A tryptophan sits on a helix beside a short loop in this target, a LacI family DNA-binding transcriptional regulator from an unclassified Microbacterium. The binder is an antibody Fv. All structures and outcomes here are computed, and none is measured.

Target sequence: MSGERAPTIEDVATAAHVSRSTVSRVINHDPRVSFAVWEAVTRAIQELAYIPDPSAQALARRRGAAPGAEPDAGPV

Starting binder: VH: EVQLVESGGGLVQPGGSLRLSCAASGFTLNSNIAHWVRQAPGKGLEWVAVILPETGATAYADSVKGRFTISADTSKNTAYLQMNSLRAEDTAVYYCARFRRSPEGGLDYWGQGTLVTVSS VL: DIQMTQSPSSLSASVGDRVTITCRASQDVDSYLAWYQQKPGKAPKLLIYSADTLASGVPSRFSGSGSGTDFTLTISSLQPEDFATYYCQQYYEVEPTFGQGTKVEIK

In silico complex, binder last:
């Protein structure tokens, strides 16, 4: 319950009612998932503020407690 | 009036890069889904990539994965396709198209297309 | 992935003919199927979505039917402006795969 525990891929899988491997396929841009699964997983990622890239997650922690990852960032 | 306008096509050498733009008007890109679909000369339609700008979710055809990147700037109501390591087989007219998220679906509006030619 | 197979690849017909094009999916796509019309040098135009629902502004001579794996586009009385290439497309998966197209030519 403390705000310091970062969400995990397992938390995303639980929230989207899919396996961890299904979440990994969505994160890795696999186009062969069903549209319903794709929407459920991407919504869970957004709602939990899950950061799929460990480097981006570490950067977000250094910048302070901004809620959720920023999805907008143009090309890096 | 709903409109999509592609730009950024042209002639490029193999191994080169191009960035395509798809400017949307008459609707908010952020609440919709954008696709890139290409058509090689005299050939059928081939899907390339999709973005859901609201969440940033993306997916790619195997033929372009690792070389192409789809993105969106919702403040400019514009989607982009960054194409790197271009090959002759990437030569095509590139269309952007809107997909309605509701249960109806379908690519209901298409741009006019922009030609990409990859040739020495 | 889901492969879409259209039949025939081409056909010749006269104005006024009834034209039928079929599309078969390699797996069940429910009713998540669309049909497009494309004329040379133009972008595709959505004709039908959800297997059987006419898109806005599409003439009633166009109709779609089917669900699951087998789908049909019918033009009840072919008009001069209907000579084009037609594509089916599934959108059950995130990847919207297209059929290879059916060219309808004037006889």

Numbering runs sequentially along each chain. Binder residues are marked VH or VL, and unmarked residues are the target's. The tryptophan is W38, which shares the helical part of the site with F35, E39, T42, R43 and Q46. The loop spans H29 to S34.

## Variant 1

Problem: What is the predicted binding outcome of L to Y at VH position 52?

Solution: A reduction. This CDR-H2 leucine rests against W38, whereas the tyrosine variant cannot be placed reliably on the target. A rigid ring may be too bulky here. The starting binder remains the best design so far.

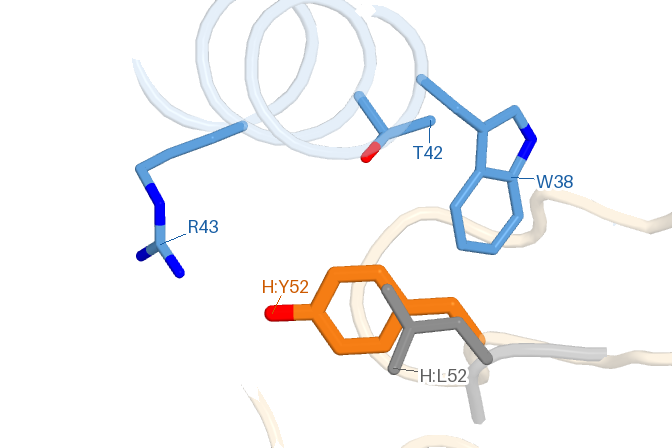
VH L to Y at position 52 near W38, T42 and R43, with the old side chain gray, the new one orange and target residues blue. Each close-up shows one of several predicted models, with close polar atoms joined by dashes; only those that persist from model to model count as bonds in the text.

## Variant 2

Problem: Only variants predicted to improve binding are kept. Does A to L at VH position 57 qualify?

Solution: It doesn't; predicted binding goes down. The CDR-H2 alanine lies against W38 and T42, and with leucine no dependable complex emerges. There is probably little room beside the helix.

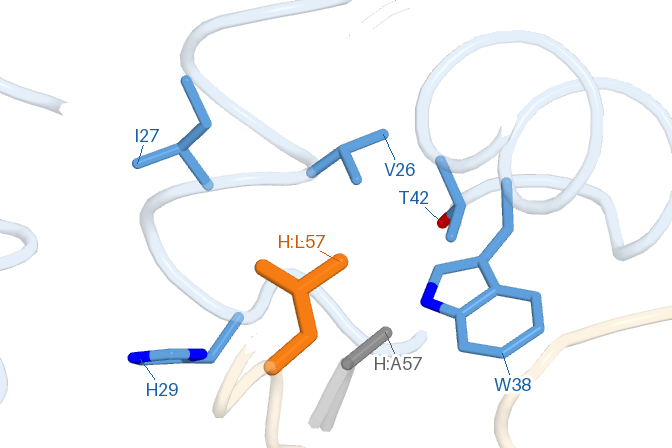
VH A to L at position 57 near H29, W38 and T42.

## Variant 3

Problem: Take A to S at VH position 57, with Y to Q at VL position 91 and E to N at VL position 93. Is predicted binding better or worse than for the best design so far?

Solution: Worse. Originally, VH A57 meets W38 and T42, VL Y91 grazes F35, and VL E93 lies along R32. The variant's placement is uncertain, so contacts cannot identify the cause.

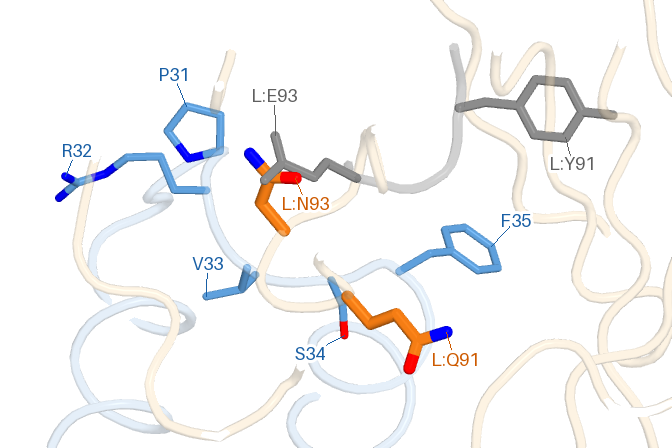
VL E to N at position 93 and Y to Q at position 91 near R32, S34 and F35.

## Variant 4

Problem: Briefly, what does Y to E at VL position 92 do to predicted binding?

Solution: No appreciable effect. Glutamate gives up this CDR-L3 tyrosine's contact with S34 but keeps the backbone hydrogen bond to F35, while VH S102 gains a hydrogen bond to E39. The ring seems dispensable, or its loss is offset. Tyrosine stays.

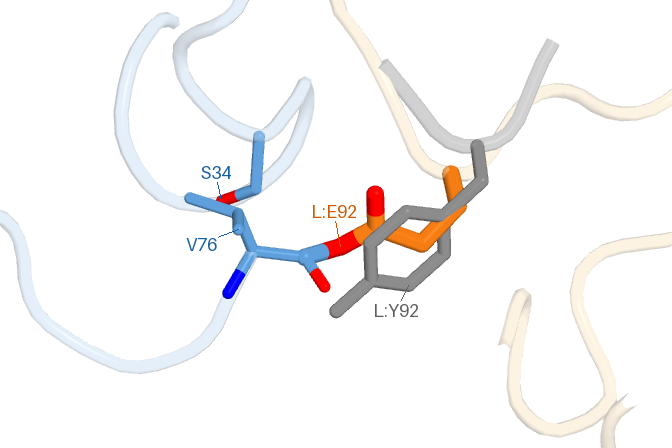
VL Y to E at position 92 near S34 and V76.

## Variant 5

Problem: What is the predicted outcome of F to Q at VH position 99, with E to L at VL position 95 and P to M at VL position 96?

Solution: A large improvement. VH Q99 in CDR-H3 contacts F35, as phenylalanine did. In CDR-L3, VL L95 keeps its hold on P31, including the backbone hydrogen bond, and trades a salt bridge with R32 for packing. VL D1 now pairs with that arginine's charge. VL M96 reaches F35, where proline had no lasting target contact, and VL V94 joins it.

Fuller nonpolar cover of F35 plausibly helps, though no substitution can be credited alone. All three carry forward.

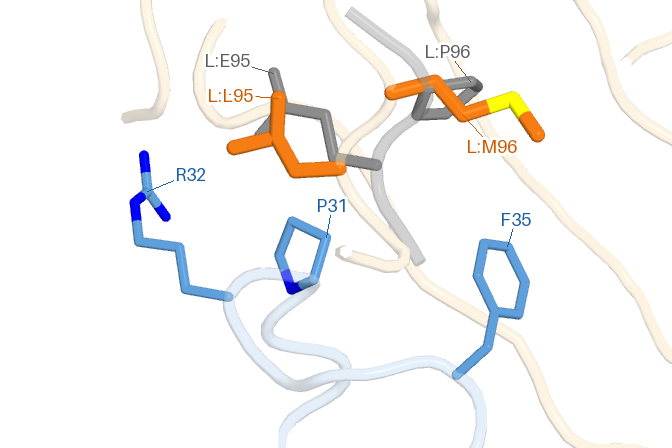
VL E to L at position 95 and P to M at position 96 near P31, R32 and F35.

## Variant 6

Problem: Does A to G at VH position 57, with T to S at VL position 53 and Y to L at VL position 92, qualify as a predicted gain?

Solution: It doesn't; modelled binding falls. The binder sits differently, with VH G57 away from W38 and T42 and only brushing F35. VL L92 touches V37, and its backbone bonds to S34 instead of F35. VL position 53 makes no stable contact either way. The new arrangement may be less complementary, and it is not kept.

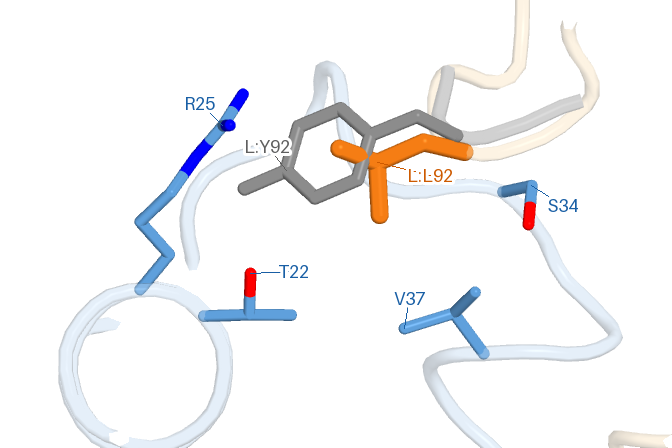
VL Y to L at position 92 near R25, S34 and V37, with the old binder overlaid on the new pose.

## Variant 7

Problem: Take L to N at VH position 52, E to K at VH position 54 and Y to D at VL position 92. Is predicted binding better or worse?

Solution: Much worse. VH N52 still meets W38, but offers a polar amide in place of hydrocarbon. VH K54 touches Q46 without the former backbone hydrogen bond, and VL D92 loses S34 while staying bonded to F35. VH T55 gains contact with T42, but VH T58 and VH Y60 lose hydrogen bonds to H29, suggesting a looser grip on the loop.

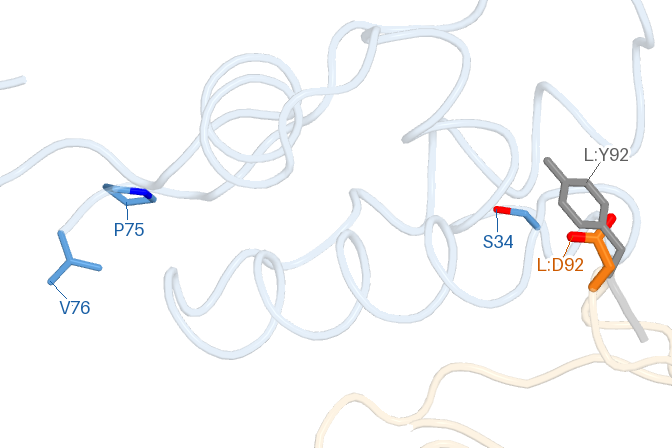
VL Y to D at position 92 near S34, P75 and V76.

## Variant 8

Problem: Briefly, what does V to F at VL position 94 do to predicted binding?

Solution: It impairs it severely. This CDR-L3 valine nestles among P31, F35 and W38, its backbone hydrogen-bonded to P31 and V33. Phenylalanine yields no trustworthy arrangement, probably because it overfills the space between loop and helix.

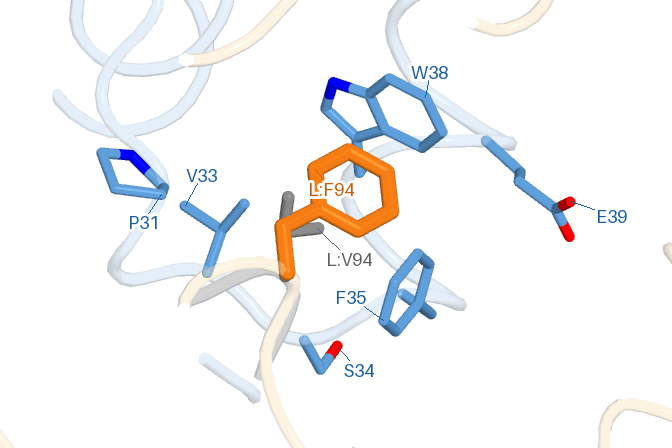
VL V to F at position 94 near P31, F35 and W38, with the variant overlaid on the earlier pose.

## Variant 9

Problem: What is the predicted binding outcome of A to G at VH position 57 alone?

Solution: An improvement. Glycine only skims W38 and T42, which alanine pressed against, but VH I33 now reaches W38 and VH L52 reaches E39. Removing the methyl may let the helix settle closer, even though VH E54 approaches the like-charged E39. Glycine carries forward. Variant 6's decline therefore seems to depend on its VL substitutions.

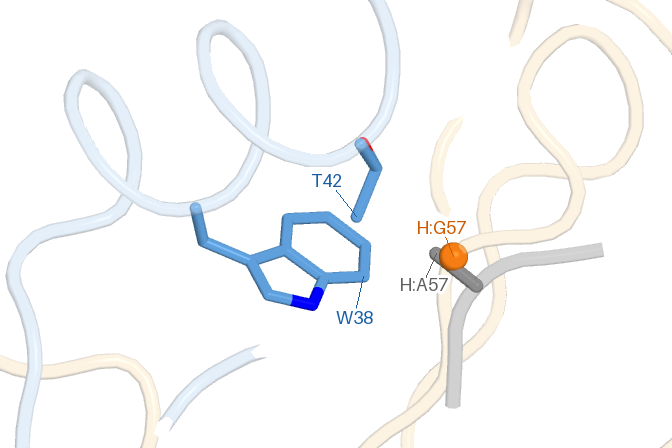
VH A to G at position 57 near W38 and T42.

## Variant 10

Problem: Does VH H to Y at position 35, L to Q at position 52 and E to L at position 104 qualify as a predicted gain?

Solution: It doesn't; expected binding drops. VH Y35 has less contact with F35 than histidine did, while VH L104 has more than glutamate did. VH Q52 stays on W38 and hydrogen-bonds to E39, and VL Y92 regains S34 and F35. However, VH I33 leaves W38 and VL V94 loses its backbone bond to P31. These losses may outweigh the gains.

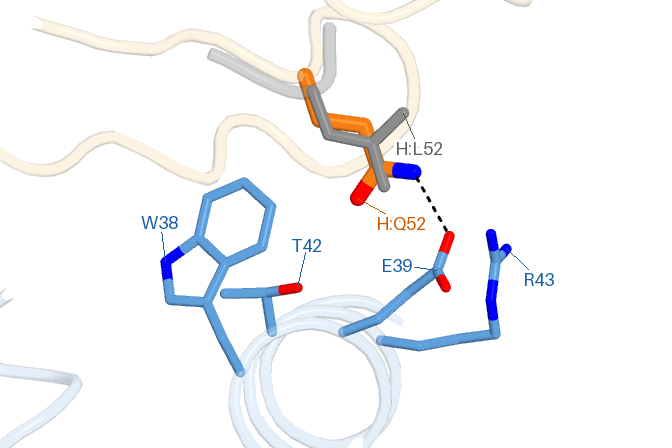
VH L to Q at position 52 near W38, E39 and T42.

## Variant 11

Problem: Does L to I at VL position 95 leave predicted binding better or worse than for the best design so far?

Solution: Far worse. Isoleucine still touches P31 but loses the backbone bond to it and the contact with R32. VH I33, VH W47 and VH Y60 also lose contacts with W38, P31 and H29, respectively. The two side chains are isomers, so branching next to the backbone is the likely problem.

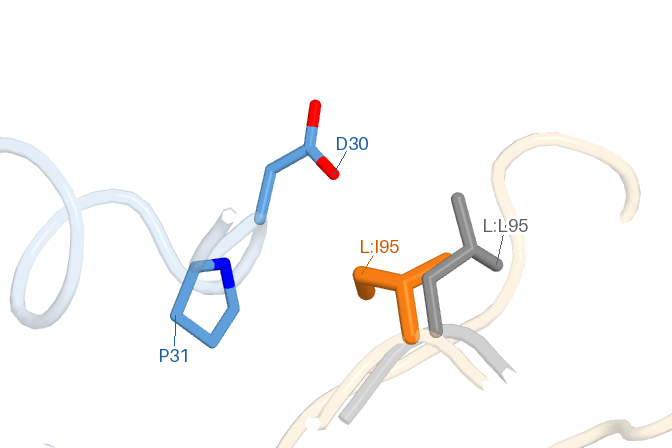
VL L to I at position 95 near D30 and P31, with the old binder overlaid on the new pose.

## Variant 12

Problem: Briefly, what do V to T at VH position 50, I to W at VH position 51 and L to F at VL position 95 do to predicted binding?

Solution: They impair it greatly. Beforehand, VH V50 lies against W38, VH I51 scarcely reaches it, and VL L95 holds P31 and R32. Afterwards, the binder has no clear placement. Added bulk or polarity could be responsible.

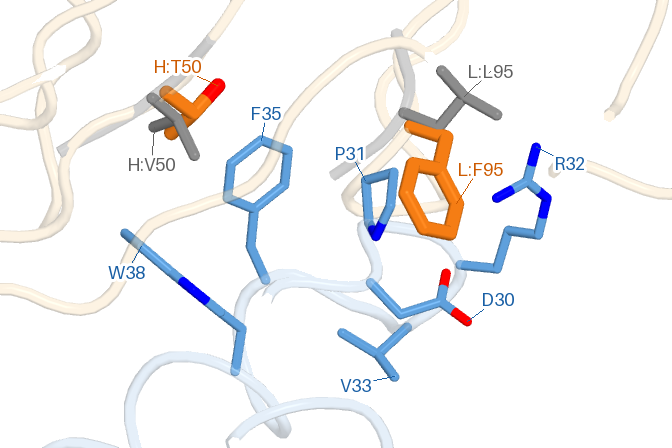
VL L to F at position 95 and VH V to T at position 50 near P31, R32 and W38, with the variant overlaid on the earlier pose.

## Variant 13

Problem: What is the predicted outcome of T to E at VH position 58, with E to I at VL position 93 and L to W at VL position 95?

Solution: A reduction. VH E58 keeps the backbone bond to H29 but loses threonine's side-chain hydrogen bond. VL W95 preserves leucine's contacts, while VL I93 keeps V33 and leaves R32. That arginine also loses its salt bridge with VL D1 and has the positive VH K65 nearby, so poorer charge matching may contribute.

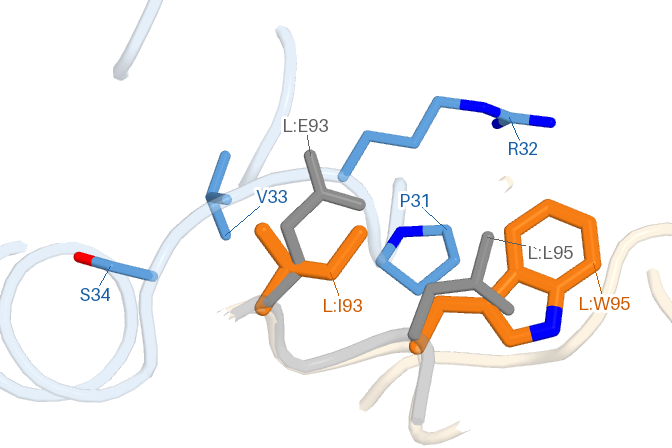
VL E to I at position 93 and L to W at position 95 near P31, R32 and V33.

## Variant 14

Problem: Does I to V at VH position 33, with R to N at VH position 101 and L to Y at VL position 95, qualify as a predicted gain?

Solution: It doesn't; computed binding falls sharply. The binder shifts, and none of the new residues keeps a lasting contact. Gone are VH I33's cover of F35 and W38, VH R101's salt bridge with E39, and VL L95's hold on the loop. VL M96 also leaves F35. The separate effects cannot be untangled.

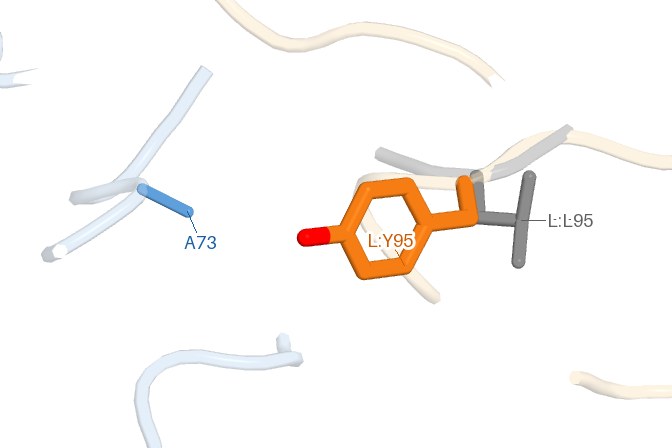
VL L to Y at position 95 near A73, with the old binder overlaid on the new pose.

## Variant 15

Problem: Take VL Y to F at position 91, Y to F at position 92 and E to R at position 93. Is predicted binding better or worse?

Solution: Worse. Both phenylalanines stay peripheral, like the tyrosines. VL R93 lies against R32 and V33 as glutamate did, but with reversed charge, and VH K65 also nears R32. Repulsion is a plausible cause, and VH I33 loses W38 too.

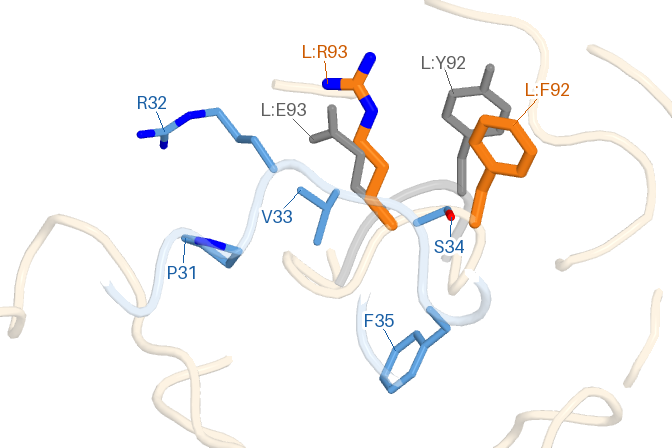
VL E to R at position 93 and Y to F at position 92 near R32, V33 and S34.

## What the predictions favor

The best design overall is variant 9, which includes the substitutions of variant 5. Its modelled interface is confident, and its predicted binding is far better than the starting binder's.

Final binder: VH: EVQLVESGGGLVQPGGSLRLSCAASGFTLNSNIAHWVRQAPGKGLEWVAVILPETGGTAYADSVKGRFTISADTSKNTAYLQMNSLRAEDTAVYYCARQRRSPEGGLDYWGQGTLVTVSS VL: DIQMTQSPSSLSASVGDRVTITCRASQDVDSYLAWYQQKPGKAPKLLIYSADTLASGVPSRFSGSGSGTDFTLTISSLQPEDFATYYCQQYYEVLMTFGQGTKVEIK

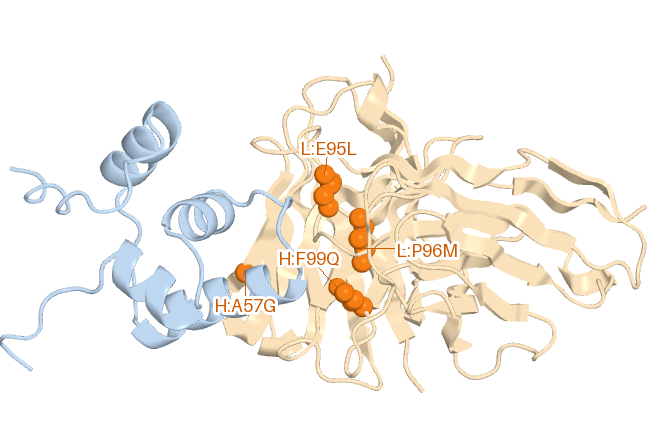
The whole final complex, with the target pale blue, the binder pale orange and side chains that differ from the start as orange spheres.

On the helix, the predictions favor close, largely nonpolar cover of F35 and W38. VH I33, VH V50, VH L52, VL V94 and VL M96 supply it, helped by VH H35 and VH Q99, while glycine at VH position 57 appears to leave room.

On the loop, they favor valine at VL position 94 and leucine at VL position 95, with backbone hydrogen bonds to P31 and V33, and VH T58 and VH Y60 bonded to H29. Opposite charges complete the fit: VH D62, VL D1 and VL E93 around R32, VH R101 at E39, and VH E54 at R43.

The predictions disfavor larger side chains at VH positions 52 and 57 and VL position 94, and isoleucine at VL position 95. Aromatics at VL position 95, amides at VH position 52 and added positive charge near R32 also look best avoided, though these appear only alongside other substitutions.